# A nanobody against a Bacteroidota helix-turn-helix domain-containing protein

The target is a helix-turn-helix domain-containing protein from Bacteroidota.

Target sequence: MTETGIHNKTADYSKLIRRMAADSRMLATHVSLFAALFVCWHHGGFASPFAVTRKKLMAYSRIASIATYHKCIKELDAFGYIRYQPSYHPIRGSLVYWPPG

Starting nanobody, numbered sequentially: QVQLVESGGGSVQAGGSLRLSCVASGDISTIYALGWFRQAPGKEREGVAALKIIWGSTYYADSVKGRFTVSLDNAKNTVYLQMNSLKPEDTALYYCAAAPLRRGSLLSEESYDYWGQGTQVTVSA

A model of the two together, with the target as the first chain:
Amino acid sequence: MTETGIHNKTADYSKLIRRMAADSRMLATHVSLFAALFVCWHHGGFASPFAVTRKKLMAYSRIASIATYHKCIKELDAFGYIRYQPSYHPIRGSLVYWPPG
Amino acid sequence: QVQLVESGGGSVQAGGSLRLSCVASGDISTIYALGWFRQAPGKEREGVAALKIIWGSTYYADSVKGRFTVSLDNAKNTVYLQMNSLKPEDTALYYCAAAPLRRGSLLSEESYDYWGQGTQVTVSA
């Protein structure tokens, strides 16, 4: 990923955050989870899809409840901010598409 | 609540062009996708074109690919349907629709919760 490509990805994320700020369905936990997703996306080289795990996302987002995590990730998927493909694989984790396709 | 108002319908000769507009108001920040549907007399309503607002991607029915273009003006909260190379079979009542959730096909009416009242397009031979 070139420096120009990194700037374009950051600008895309900034536009999504501004959209989320106006979305009346968004709670603080959705915003924090979306930020955690960005960290994972960056670590995966801004690829789509990128792998995530519940433990890593909960740690980065500071979401303490597994129930809250599942509600938030499913809602981000349902509202169209991501496409979330869950997996039970012990090592690989779930996949997130960004953009959701 | 989201309200949708279509305009730009009318009569045109085959081969002509029209641009439909749909102004969205209300809780528009909760809308994932906007779509255009049409219903000819005696036929079921069918999906024509759709646009994901968050991501900007577009989708078209095979019957209109290459002839119709959907676009969005975020500043005016207006989605457009540019219809070129119109044919008599394009004659229909055209509806704008809005989907708050990512589900199903964007050309399926079951994916959409909010509907406008429609604008008539008539294409003469």

All structures and effects on binding below were computed, and none was measured.

## The binder's CDR1 and CDR3 loops

Grafting S29→R/I31→L/Y32→F/P100→M onto the starting design loosened its predicted grip on the target. Originally, the backbones of binder S29 and I31 hydrogen-bonded to target R19, that of P100 bonded to target R25, and Y32 lay against target G80. The mutant could not be placed reliably, and no single mutation could be blamed.

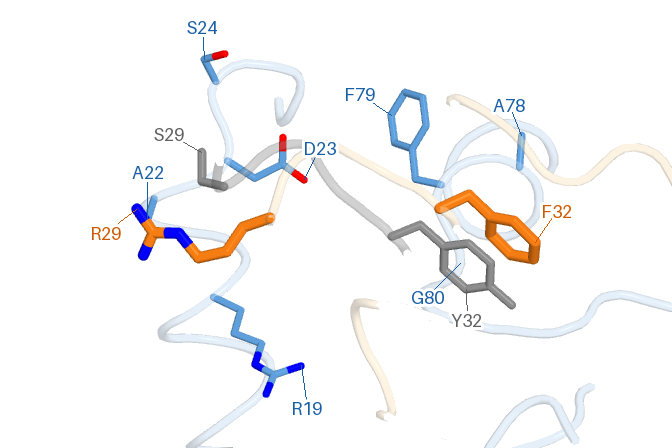
S29→R and Y32→F near target R19, A22 and G80, with old side chains in gray, new ones in orange and target residues in blue. Only one of the repeated predictions is pictured each time, with dashes for its possible hydrogen bonds; some don't hold up in repeat predictions, and the text doesn't count them.

When R102→Y was introduced, predicted binding declined sharply. Binder R102 had formed a salt bridge with target D77, hydrogen-bonded to the backbones of D77 and A78, and rested against G80 and R83. Tyrosine has no positive charge to offer D77, which may explain why no dependable complex emerged.

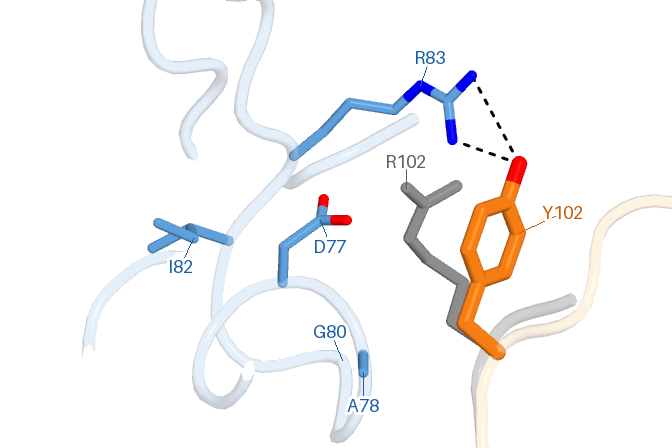
R102→Y beside target D77, A78 and R83.

The computed effect of I28→E/T30→Y/Y32→V/L101→F was strongly detrimental. Binder I28 had only grazed target R19, but T30 had engaged R25, Y32 had covered G80, and L101 had lain against A78 and F79. With several supports altered together and the binding mode uncertain, the cause remained unresolved.

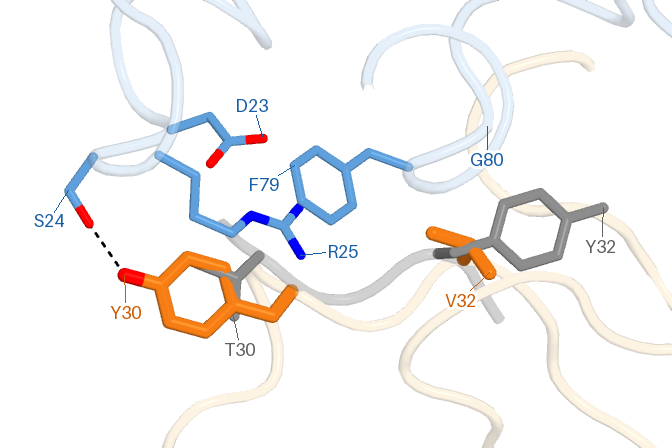
T30→Y and Y32→V near target R25, F79 and G80.

Modeling suggested that, upon R102→L, the binder lost much of its affinity, and again no convincing complex formed. Leucine, like tyrosine, cannot pair with the carboxylate of target D77. Neither an aliphatic nor an aromatic group appeared able to stand in for the charge.

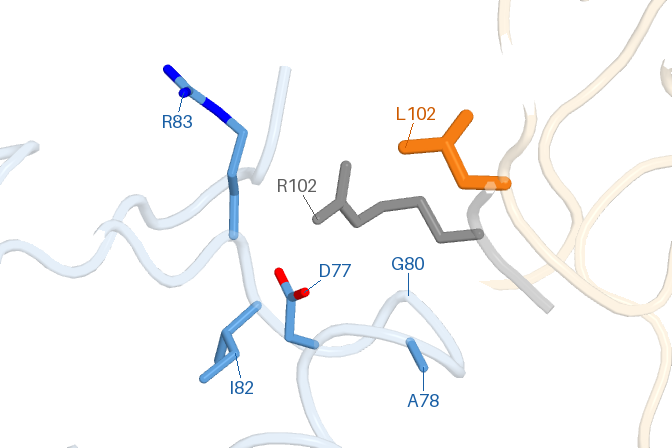
R102→L beside target D77, A78 and R83.

## CDR1 along target R19 to R25

Introducing S29→N gave an improvement in predicted binding, and this mutant became the best design so far. Asparagine kept serine's backbone hydrogen bond to target R19 and its contact with A22, but lost the bond to the A22 backbone. A small polar residue seemed to suit the site, although the contacts did not explain the gain.

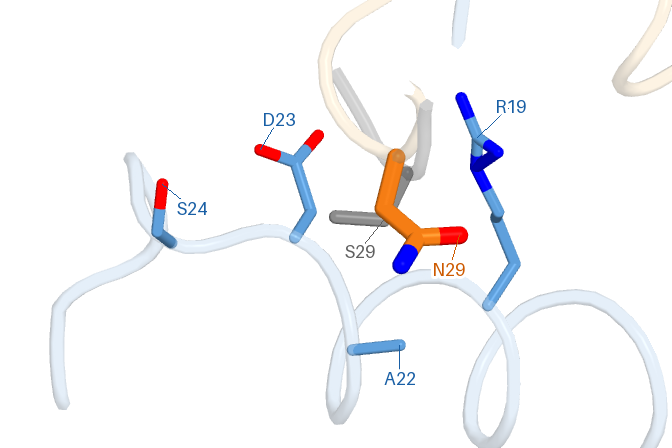
S29→N near target R19 and A22.

Next to the best design so far, the T30→H mutant was predicted to bind worse. Histidine preserved threonine's contacts with target R25 and added a hydrogen bond to S24, but binder P100 lost its backbone bond to R25. The larger ring may have disturbed how CDR1 and CDR3 shared this arginine.

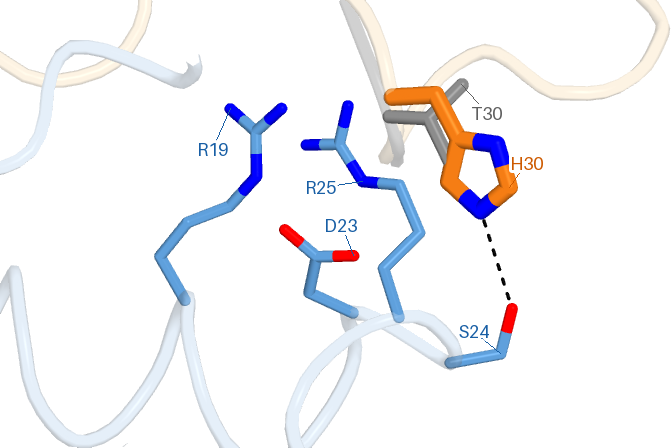
T30→H beside target S24 and R25.

## CDR2 and the CDR3 contact with target D77 to F79

Grafting G56→K/P100→L/L101→R/R102→K onto the best design so far improved its predicted grip, and all four mutations were carried forward. Binder position 56 had no lasting target contact before or after, L100 kept the backbone bond to target R25, and R101 lay against A78 and F79 as leucine had. Binder Y32 also reached target F79.

K102 retained the salt bridge to target D77 and the backbone bond to A78, and now leaned on A78, while giving up the D77 backbone, G80 and R83. This supported the importance of positive charge there, but the gain belonged to the set as a whole.

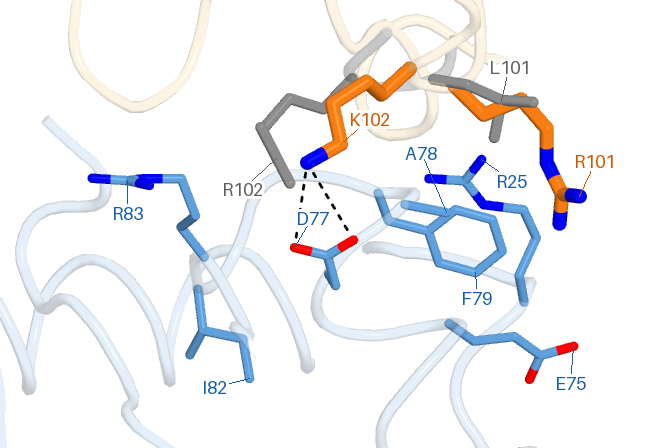
R102→K and L101→R near target D77, A78 and F79.

When I53→V was introduced, predicted binding held steady, and isoleucine was retained. Either side chain in this CDR2 position only brushed target R19, so removing a methyl group probably sacrificed little.

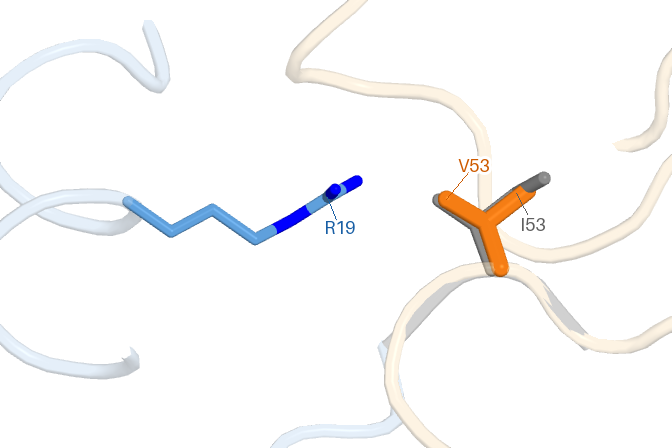
I53→V near target R19.

The computed effect of I54→R was detrimental. Binder I54 had nestled against target L16, R19 and Y81. Arginine left L16 and bonded to the F79 backbone, but brought its positive charge close to R19. Although binder W55 gained contacts, N29 and I31 lost their backbone bonds to R19, suggesting that repulsion had unsettled this shared partner.

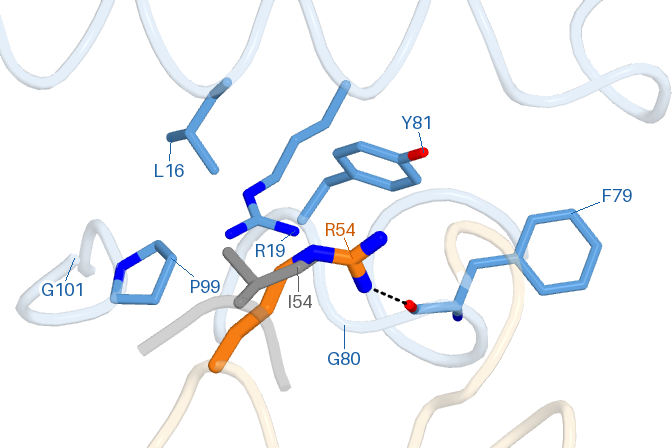
I54→R among target L16, R19, F79 and Y81.

Modeling suggested that, upon R101→W, the binder retained its affinity, and arginine stayed. Tryptophan still lay against target F79, though no longer against A78. Leucine, arginine and tryptophan had all reached F79, implying that this site accepted varied side chains with enough nonpolar surface.

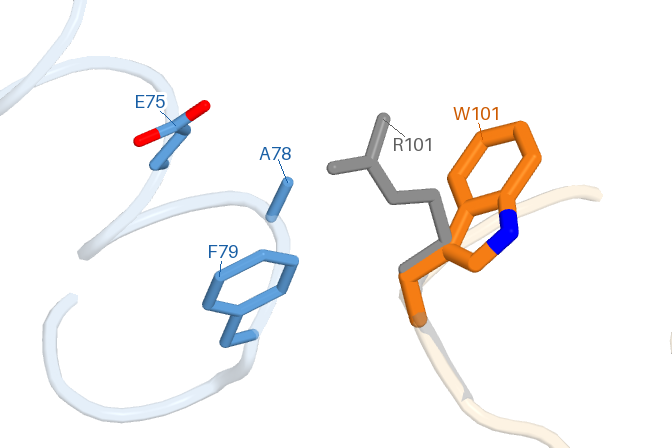
R101→W beside target A78 and F79.

## The loops around target R19

Introducing I31→S/Y32→G/I54→V/L100→V gave a steep decline in predicted binding and no trustworthy complex. Every mutation shortened a binder side chain, including Y32 over target F79 and G80, and I54 against L16, R19 and Y81. Lost packing was a plausible cause, but the backbone bonds from I31 to target R19 and L100 to R25 may also have suffered.

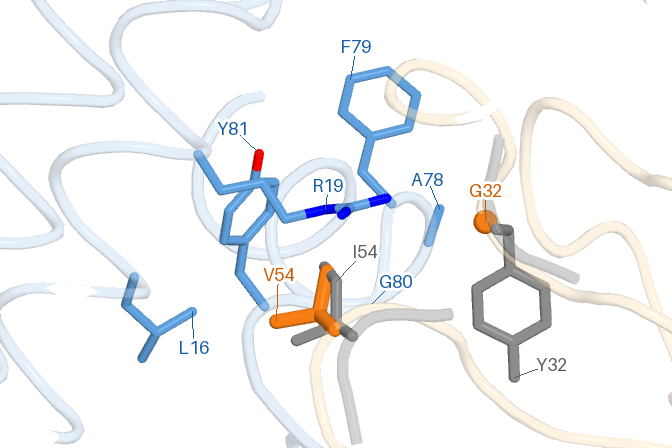
I54→V and Y32→G near target L16, R19, F79 and Y81.

Next to the best design so far, the I31→M mutant was predicted to bind worse. The backbone bond from position 31 to target R19 disappeared. Binder N29 gained a hydrogen bond to R19, but N29, T30 and Y32 lost packing against target A22, R25 and F79, respectively. Branched isoleucine may have held CDR1 in shape better than flexible methionine.

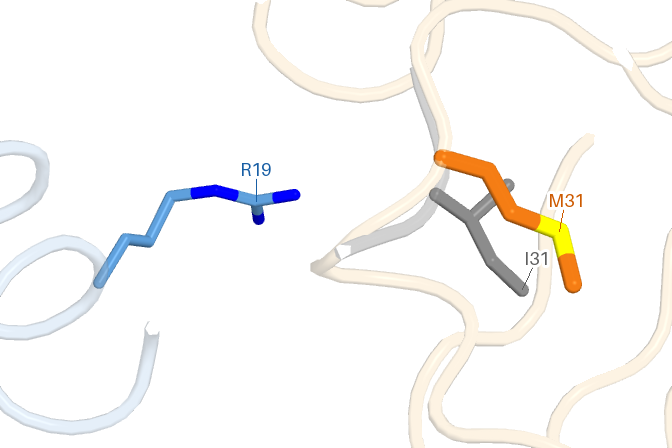
I31→M near target R19.

Grafting N29→K/I31→D/I54→S/L100→W onto the best design so far greatly loosened its predicted grip, leaving the binding mode uncertain. Binder N29, I31 and I54 had all engaged target R19, and L100 had bonded to R25. A lysine near these arginines and the loss of hydrophobic side chains were possible liabilities that could not be separated.

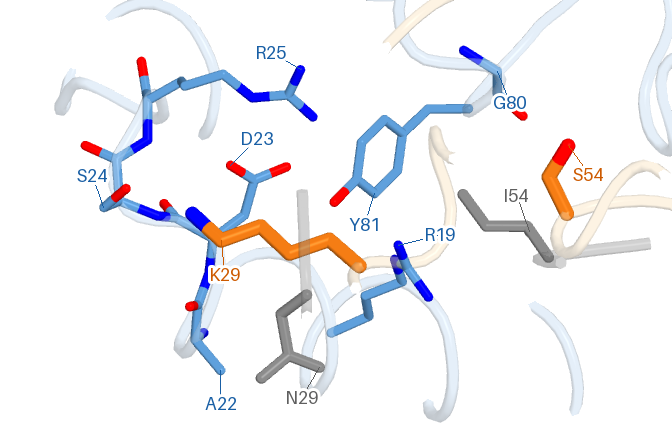
I54→S and N29→K near target R19, A22 and Y81, with the mutant laid onto the earlier design's pose.

## CDR3 away from the contact surface

When S111→N was introduced, predicted binding improved, and the mutation was kept. Neither residue made a persistent target contact. Elsewhere, binder N29 settled against target R19, I54 reached P99, and W55 gained I82 while leaving L16. An indirect adjustment of the loops was possible, but the contacts did not reveal a mechanism.

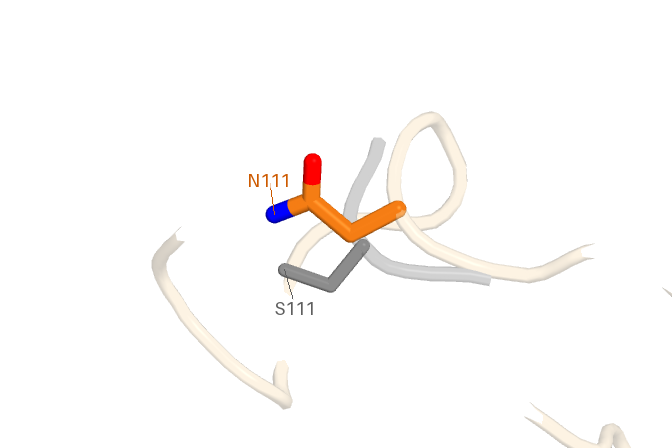
S111→N, with no target residue close enough to be drawn.

## CDR2 and its neighbors at target R19 and F79 to P100

The computed effect of I54→Y was detrimental. Tyrosine kept isoleucine's contacts with target R19 and P99 but lost Y81. Binder I31 also lost its backbone bond to R19, and N29 its packing there. Like arginine before it, tyrosine may have been too large to fit without disturbing CDR1.

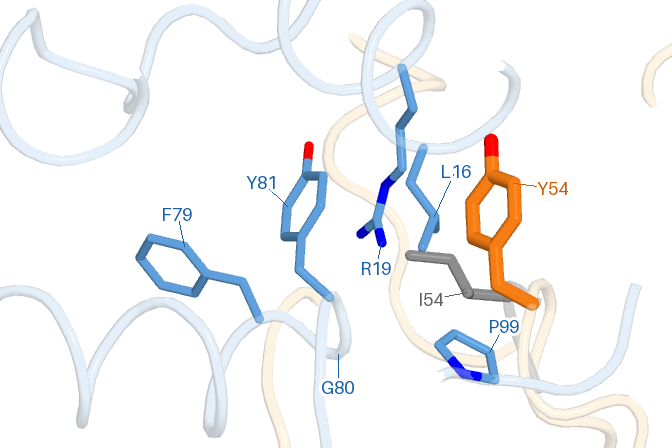
I54→Y among target R19, Y81 and P99.

Modeling suggested that, upon I28→Q/I31→V/I54→L/W55→F, the binder lost affinity. Binder Q28 no longer grazed target R19, V31 lacked the backbone bond to it, and L54 lost target P99. Binder W55 had hydrogen-bonded to the target G80 backbone and spread across G80, I82, R83 and Y97 to P100. Phenylalanine, smaller and lacking the indole NH, lost that bond and touched only L16 and W98 to P100. Any of these changes could have contributed.

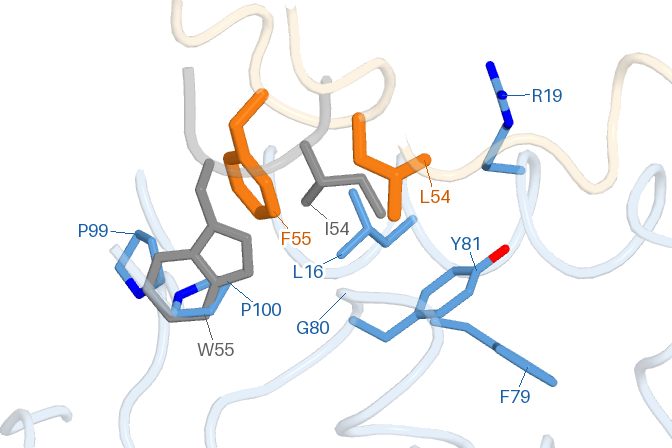
W55→F and I54→L near target L16, R19, G80 and P99.

Introducing N29→W/T30→K/I54→D/K102→F gave a severe decline in predicted binding, with no reliable complex. The mutations added bulk beside target A22, put a positive charge near R25, charged the side chain that had packed on Y81 and P99, and removed the partner of D77. The last change echoed the earlier results at binder position 102, but was not isolated here.

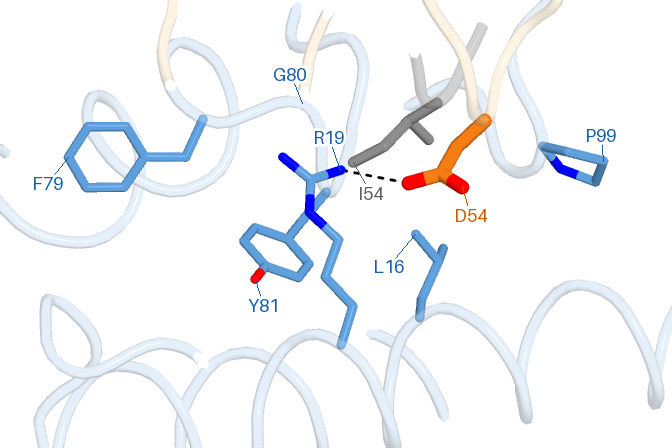
I54→D near target R19, Y81 and P99.

Next to the best design so far, the R101→G mutant was predicted to bind far worse. Arginine had covered target A78 and F79, whereas glycine only skimmed A78. Binder K102 shifted its packing from target A78 to D77, and I54 lost P99. The site's tolerance apparently required a substantial side chain, and glycine may also have made CDR3 too flexible.

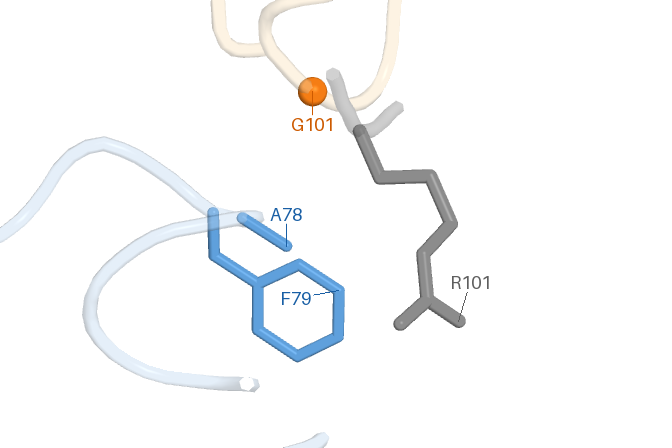
R101→G beside target A78 and F79.

Grafting I53→W onto the best design so far markedly loosened its predicted grip. Tryptophan, like isoleucine, only brushed target R19. However, binder I54 lost target P99, and W55 exchanged I82 and R83 for L16. Since valine had been tolerated, the added bulk probably displaced these CDR2 neighbors.

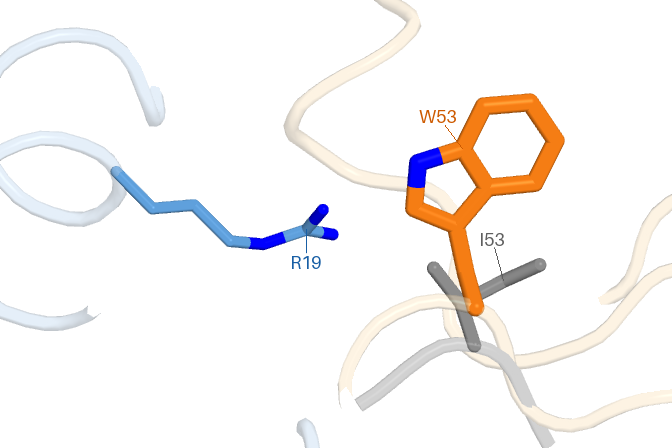
I53→W near target R19.

## What the target asks of a binder

The best design overall carried S29→N/G56→K/P100→L/L101→R/R102→K/S111→N. It was predicted to bind far better than the starting nanobody, with a confidently modeled interface.

Final sequence: QVQLVESGGGSVQAGGSLRLSCVASGDINTIYALGWFRQAPGKEREGVAALKIIWKSTYYADSVKGRFTVSLDNAKNTVYLQMNSLKPEDTALYYCAAALRKRGSLLSEENYDYWGQGTQVTVSA

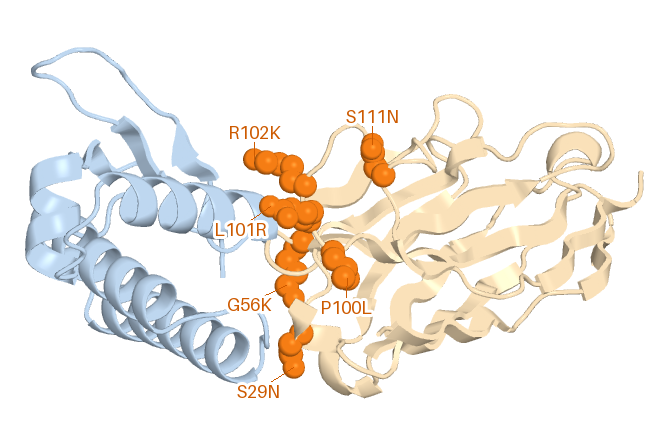
The final complex, with the target in pale blue, the binder in pale orange and side chains that differ from the start as orange spheres.

The predictions favored a positive side chain, lysine or arginine, at binder position 102 to pair with target D77, and a sizable one at 101 to cover target F79. In CDR1 they favored asparagine at 29, threonine at 30 and isoleucine at 31, whose backbones bonded to target R19 and R25, with binder L100 also holding R25 through its backbone. Binder Y32 covered target G80 but was never tested alone. Asparagine was preferred at 111, away from the interface, for unclear reasons.

In CDR2 the predictions favored a compact, branched residue at 53 and isoleucine at 54, against target R19, Y81 and P99. Binder W55 offered a broad aromatic surface and a hydrogen bond to the target G80 backbone, although it was only replaced in combination.

The predictions disfavored uncharged residues at binder position 102, glycine at 101, histidine at 30, methionine at 31, a large ring at 53 or 54, and a positive charge at 54 beside target R19. New contacts were generally a poor trade when they cost the backbone hydrogen bonds to target R19 or R25.